# A nanobody against the ribonuclease VapC

Target, ribonuclease VapC: MTGFMLDTDISSYIIRRRPAALAEKFQKHADSLCVSVMTAAELRFGAEKAGRPQLVELVEGFLERLAILDWTDGVCAHYARIRSALEQAGKPIGNMDLLIAAHAVSQRMTLVTNNLRHFAHVPGLKSEVWS

Starting nanobody: QVQLVESGGGLVQAGGSLRLSCAASGRTFGIGLMAWFRQAPGKEREFVAAVYWRGSTHYADSVKGRFTISRDNAKNTVFLQMNSLKPEDTAVYYCAAGNALLTDDFEAAAYYWGQGTQVTVSS

The site combines two helical stretches of the target, around Phe26 and Arg65, with a loop carrying Asp31 and nearby strand residues such as Ala67. The nanobody's CDR1 loop lies against Asp31, CDR2 against Glu64 to Ala67, and CDR3 across a hydrophobic patch that includes Leu22, Phe26, Phe62 and Leu66. Numbering is sequential along each chain and follows no antibody scheme.

All structures and effects on binding described here are computed, not measured. Each candidate is made from the working design, the best so far, and compared with it.

## 1. Y52F

With Y52F, predicted affinity is maintained. Removing the hydroxyl costs a hydrogen bond to target Arg65, but the ring still rests on Glu64 and Arg65, and binder Asp104 gains a salt bridge to that arginine. The hydroxyl appears dispensable, though the working design keeps Tyr52.

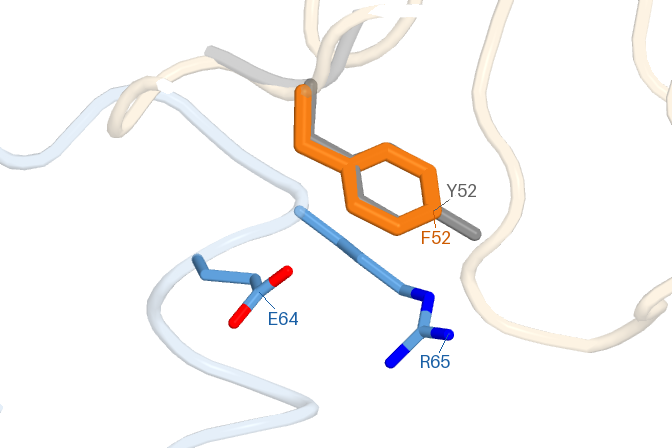
Y52F beside Glu64 and Arg65, with the old side chain gray, the new one orange and target residues blue. The close-ups each come from a single predicted structure, whose polar contacts are dashed; the text follows the consensus of the predictions, so the two can differ.

## 2. R27N

In the R27N variant, modelled recognition of the target is intact. Asparagine settles against target Met1, which the arginine only grazes, and binder Asp104 again pairs with target Arg65. These contacts bring no clear advantage, and the substitution is set aside.

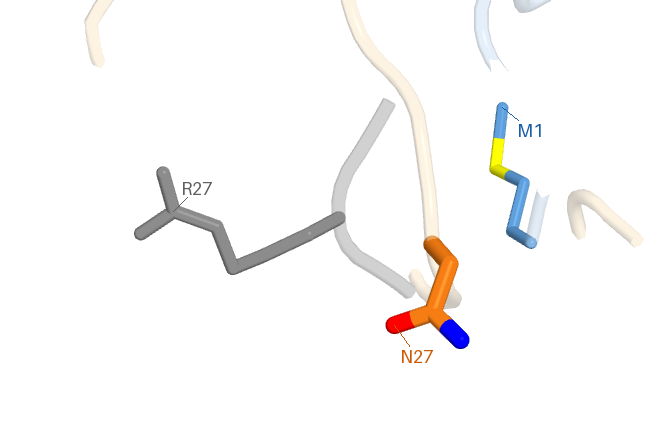
R27N beside target Met1.

## 3. F29L+W53I

F29L+W53I is expected to raise affinity. In CDR1, Leu29 keeps the backbone hydrogen bond to target Asp31 and exchanges contact with Gly3 for Cys34. In CDR2, Ile53 gives up a backbone bond to target Glu64 but adds Arg65 to its packing against Leu66 and Ala67. Binder Ala100 and Asp104 also engage that arginine.

Smaller aliphatic side chains may let the loops seat better, although neither substitution can be credited alone. This becomes the working design.

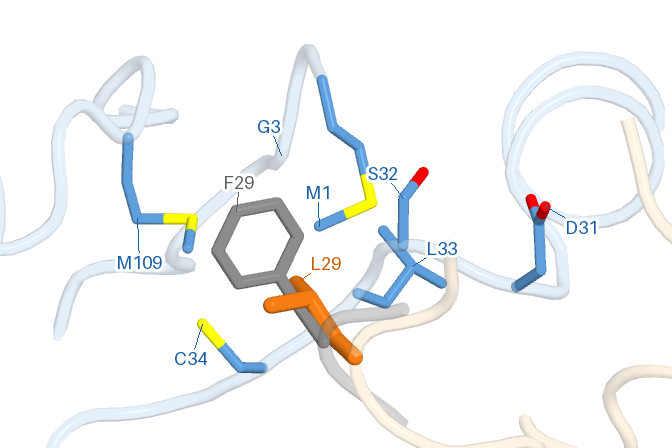
F29L among target Met1, Asp31, Ser32, Cys34 and Met109.

## 4. G32Y

The computed verdict on G32Y is much worse binding. Binder Gly32 lies just within reach of target Ala30 and Arg65, and with tyrosine there the complex cannot be modelled reliably. A rigid ring may be too bulky for the gap. Glycine stays.

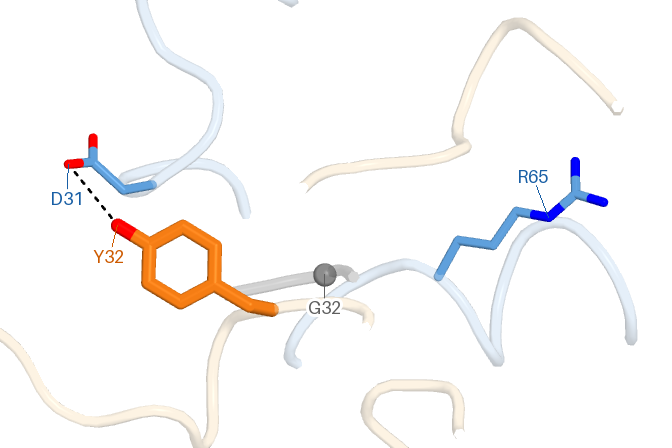
G32Y near target Asp31 and Arg65.

## 5. L29N

Compared with the working design, L29N produces equivalent predicted binding. Asparagine loses leucine's packing against target Met1, Ser32, Cys34 and Met109, along with the backbone bond to Asp31. New links, from binder Asn99 to the target Phe26 backbone and from binder Asp104 to target Arg18, may compensate. Leu29 is retained, but seems inessential.

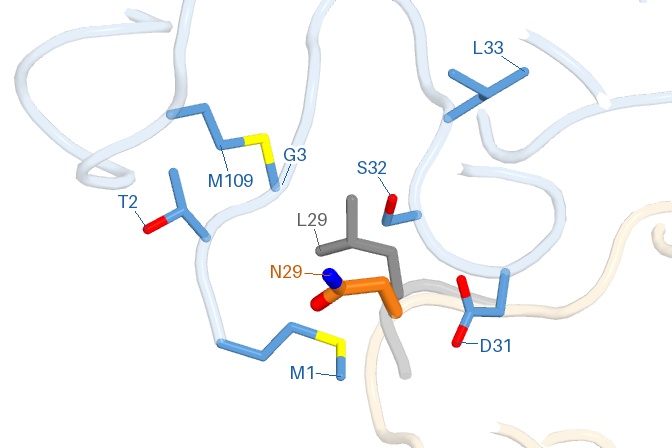
L29N among target Met1, Gly3, Asp31, Ser32 and Met109.

## 6. L29R+G98V

Adding L29R+G98V is predicted to make binding far weaker. Arg29 loses leucine's packing and its bond to target Asp31, while binder Val2 and Thr28 also let go of that aspartate. Val98 finds no stable partner where glycine skims target Ala30.

Since asparagine at 29 sheds similar contacts harmlessly, arginine's bulk or charge, or crowding by valine, is a likelier cause than lost packing. Neither substitution is kept.

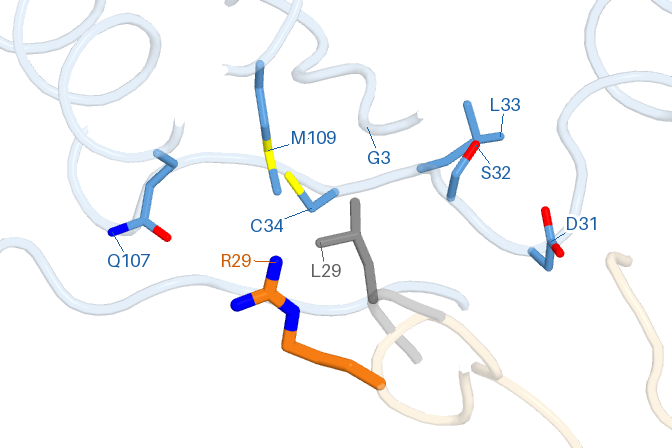
L29R near target Asp31, Cys34, Gln107 and Met109.

## 7. G32L

With G32L, predicted affinity improves. Leucine reaches target Leu33 and Leu66, hydrophobic side chains that glycine leaves untouched. Among other shifts, binder Arg54 and Asn99 bond to the target backbone at Leu63 and Phe26, and binder Asp104 pairs with target Arg18. A flexible aliphatic group apparently fits where tyrosine does not, and Leu32 joins the working design.

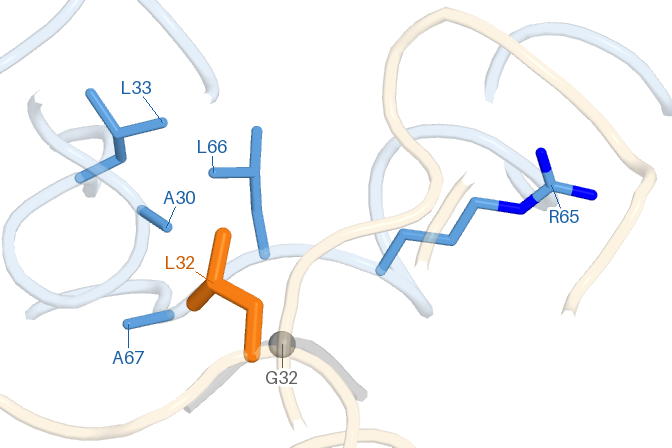
G32L among target Ala30, Leu33, Arg65 and Leu66.

## 8. N99S

In the N99S variant, modelled recognition is better. Asparagine's hydrogen bond to the target Phe26 backbone gives way to packing against Phe26 and a backbone hydrogen bond to Gln27. In CDR1, Ile31 now meets target Asp31, and Leu32 bonds to the backbone of target Ala30. The shorter side chain may allow both loops a closer approach. Ser99 is carried forward.

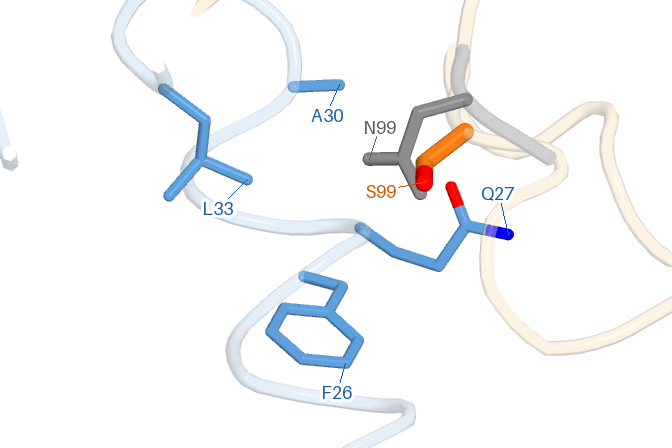
N99S beside target Phe26, Gln27, Ala30 and Leu33.

## 9. R27T+L32G

R27T+L32G is expected to raise affinity. Thr27 lies against target Asp31, replacing arginine's faint contact with Met1. Restoring Gly32 sacrifices leucine's hydrophobic contacts and backbone bond, but binder Thr28 and Arg54 gain backbone bonds to target Asp31 and Glu64 respectively.

Leucine's earlier benefit may depend on its neighbours, or threonine may outweigh its loss; the pair does not distinguish these readings. Both substitutions enter the working design.

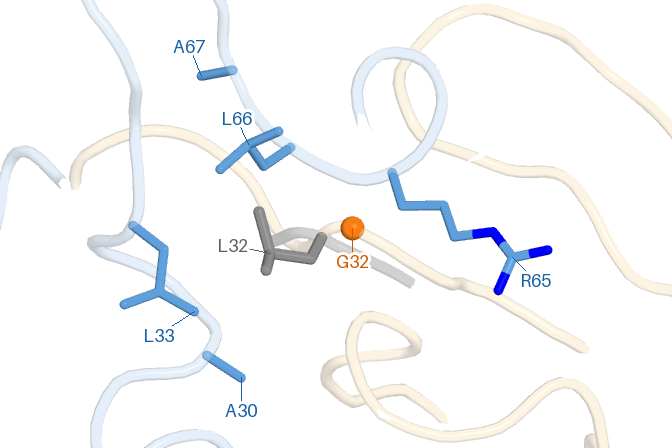
L32G near target Ala30, Leu33, Arg65 and Leu66.

## 10. S99H

The computed verdict on S99H is worse binding. Histidine still touches target Phe26 and Ala30, but the backbone bonds from binder positions 99 and 109 to target Gln27 disappear, and binder Leu101 leaves target Leu66. Together with N99S, this suggests that the position suits a small residue. Serine stays.

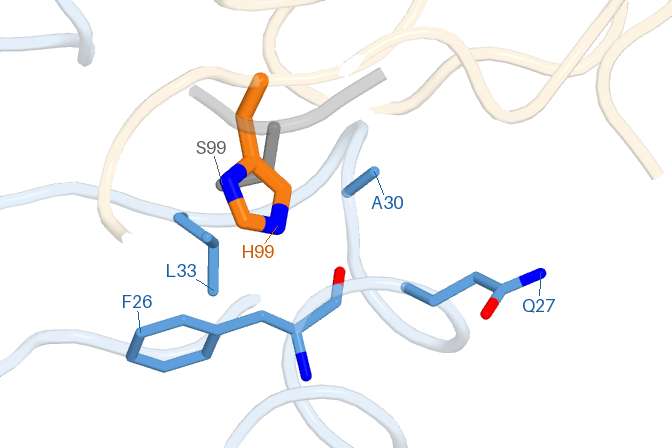
S99H beside target Phe26, Gln27 and Ala30.

## 11. G30M+Y111L

Compared with the working design, G30M+Y111L produces far looser predicted binding. The backbone bonds from binder residues 28 to 30 to target Asp31 are lost, perhaps because the loop needs glycine's flexibility. Leu111 meanwhile lacks tyrosine's hydrogen bond to target Glu24 and its packing against Glu24 and Gln27. Either change could be responsible, and both are dropped.

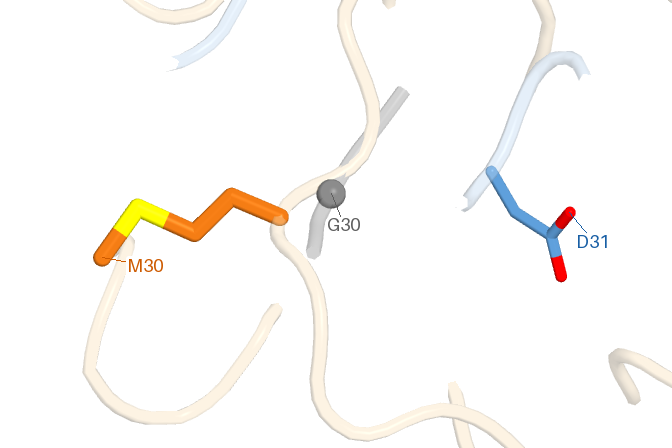
G30M beside target Asp31.

## 12. G32L+I53Y

Adding G32L+I53Y is predicted to make binding weaker. Leu32 again reaches target Leu33 and Leu66, while Tyr53 keeps target Leu66 and Ala67 but loses Arg65. In CDR3, Leu101 parts from target Leu66, and Tyr112 loses its bond to target Gln27.

An aromatic residue at 53 may fit poorly, but leucine's effect in this background is not isolated. The working design is unchanged.

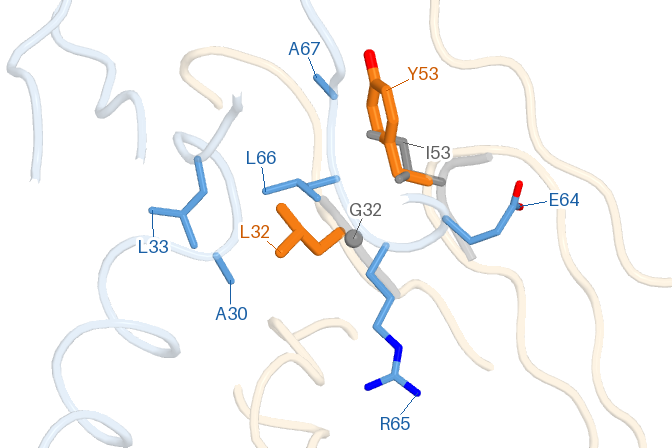
I53Y and G32L among target Leu33, Arg65, Leu66 and Ala67.

## 13. L101W+L102V

With L101W+L102V, predicted affinity falls sharply. Binder Leu101 covers target Phe62, Arg65 and Leu66, while Leu102 covers target Arg18, Pro19, Leu22, Ala23 and Phe26. Tryptophan abandons the first surface for much of the second, and valine merely brushes Arg18. The paired leucines seem to fill this largely hydrophobic patch better than one large and one small residue, and both remain.

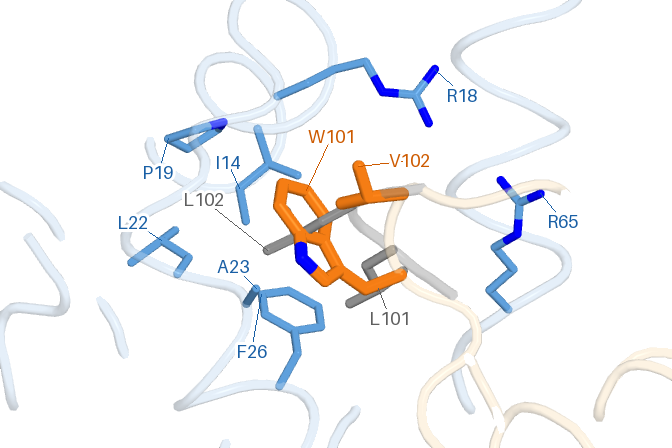
L101W and L102V among target Ile14, Arg18, Leu22, Phe26 and Arg65.

## 14. I53L

In the I53L variant, modelled recognition is about the same. Leucine preserves contact with target Leu66 and Ala67, trading packing against Arg65 for a backbone bond to Glu64. Either aliphatic isomer appears adequate, and Ile53 is kept.

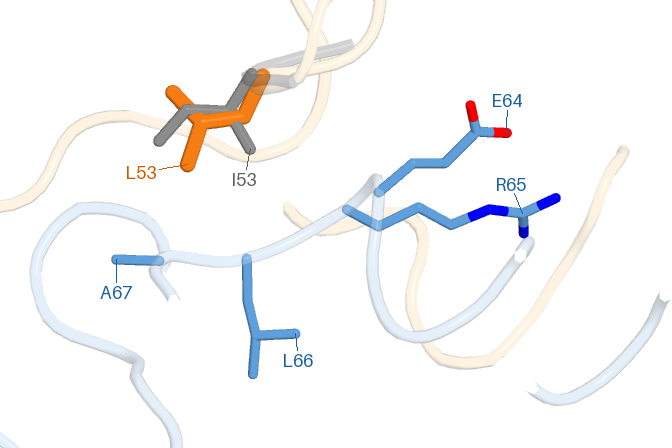
I53L beside target Glu64, Arg65, Leu66 and Ala67.

## 15. G32N+Y52P

G32N+Y52P is expected to lower affinity greatly. Neither new residue holds a lasting contact, so tyrosine's packing against target Glu64 and Arg65 is gone, and CDR3 also loses hydrogen bonds to target Gln27. Proline may distort CDR2, or asparagine may sit badly in a partly hydrophobic gap. The pair is discarded.

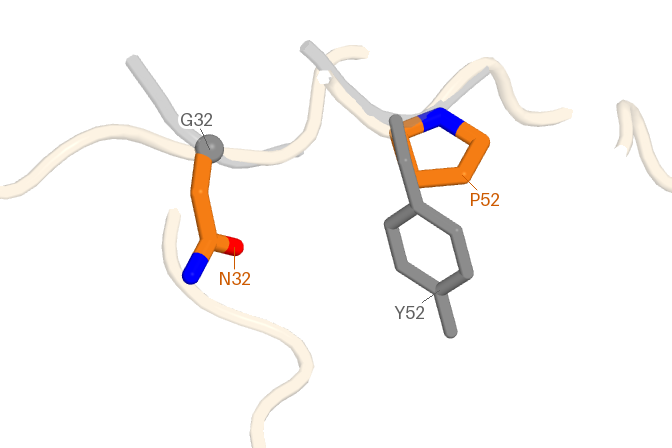
G32N and Y52P, with the old binder laid onto the new pose and no target residue close enough to draw.

## 16. S56R

The computed verdict on S56R is steady binding. The backbone hydrogen bond to target Glu64 persists, and arginine adds packing against that residue, but no salt bridge forms despite the opposite charges. Ser56 stays.

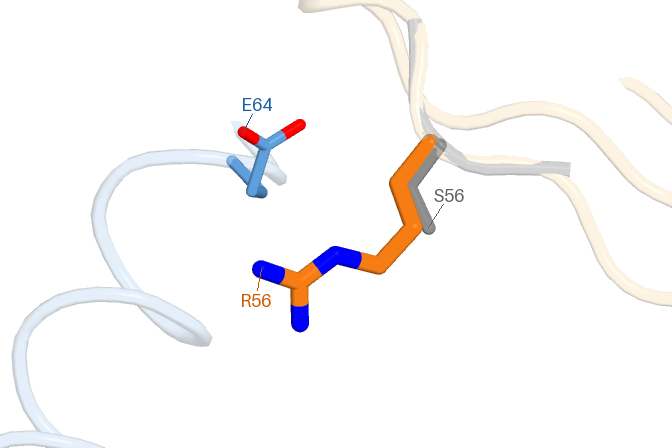
S56R beside target Glu64.

## 17. G32F

Compared with the working design, G32F produces much looser predicted binding. Where glycine sits lightly by target Ala30 and Arg65, phenylalanine yields no trustworthy model of the complex. The parallel with tyrosine suggests that the ring itself is the obstacle, with or without a hydroxyl. Glycine is retained.

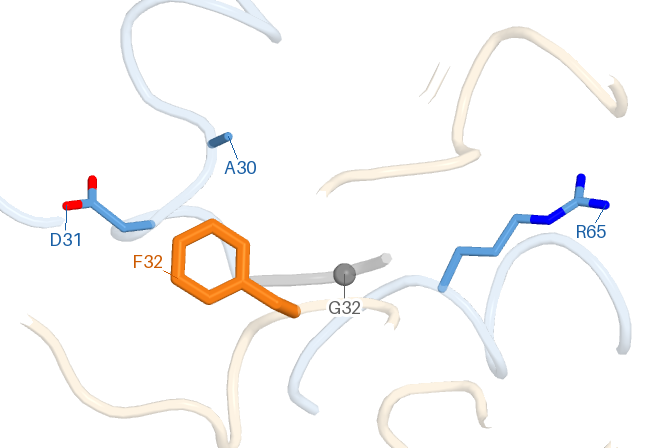
G32F near target Ala30, Asp31 and Arg65.

## What VapC asks of a binder

The best design is candidate 9, which carries R27T+F29L+W53I+N99S relative to the start. It is predicted to bind far better than the starting nanobody, and its interface is modelled with confidence.

Final nanobody: QVQLVESGGGLVQAGGSLRLSCAASGTTLGIGLMAWFRQAPGKEREFVAAVYIRGSTHYADSVKGRFTISRDNAKNTVFLQMNSLKPEDTAVYYCAAGSALLTDDFEAAAYYWGQGTQVTVSS

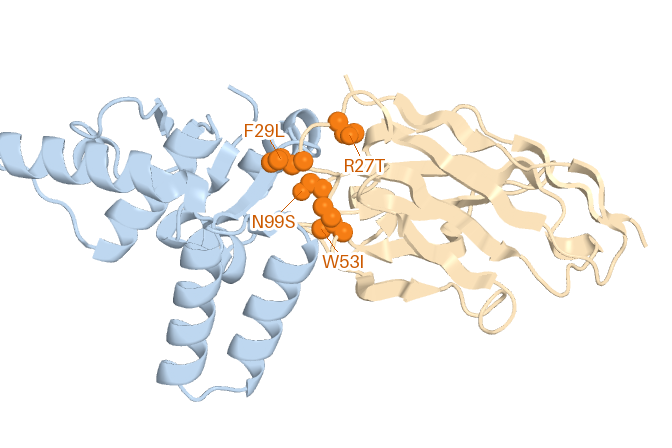
The final complex, with the target pale blue, the binder pale orange and side chains that differ from the start as orange spheres.

In CDR3, the predictions favor leucines at 101 and 102 over the target's hydrophobic patch, and a small residue such as serine at 99. Polar contacts surround them: binder Asp104 pairs with target Arg18 and Arg65, while binder Tyr111 and Tyr112 bond to target Glu24 and Gln27.

They also favor a CDR1 whose backbone can grip target Asp31, here with Thr27, Leu29 and Gly30, although asparagine also serves at 29. CDR2 does best with an aromatic ring at 52 against target Glu64 and Arg65, and isoleucine or leucine at 53 against target Leu66 and Ala67. Binder position 32 accepts glycine or, in some settings, leucine.

The clearest things to avoid in the binder are aromatic rings at 32 and histidine at 99. The pairs L29R+G98V, G30M+Y111L, L101W+L102V and G32N+Y52P are also strongly disfavored in the predictions, though the blame within each pair remains unassigned.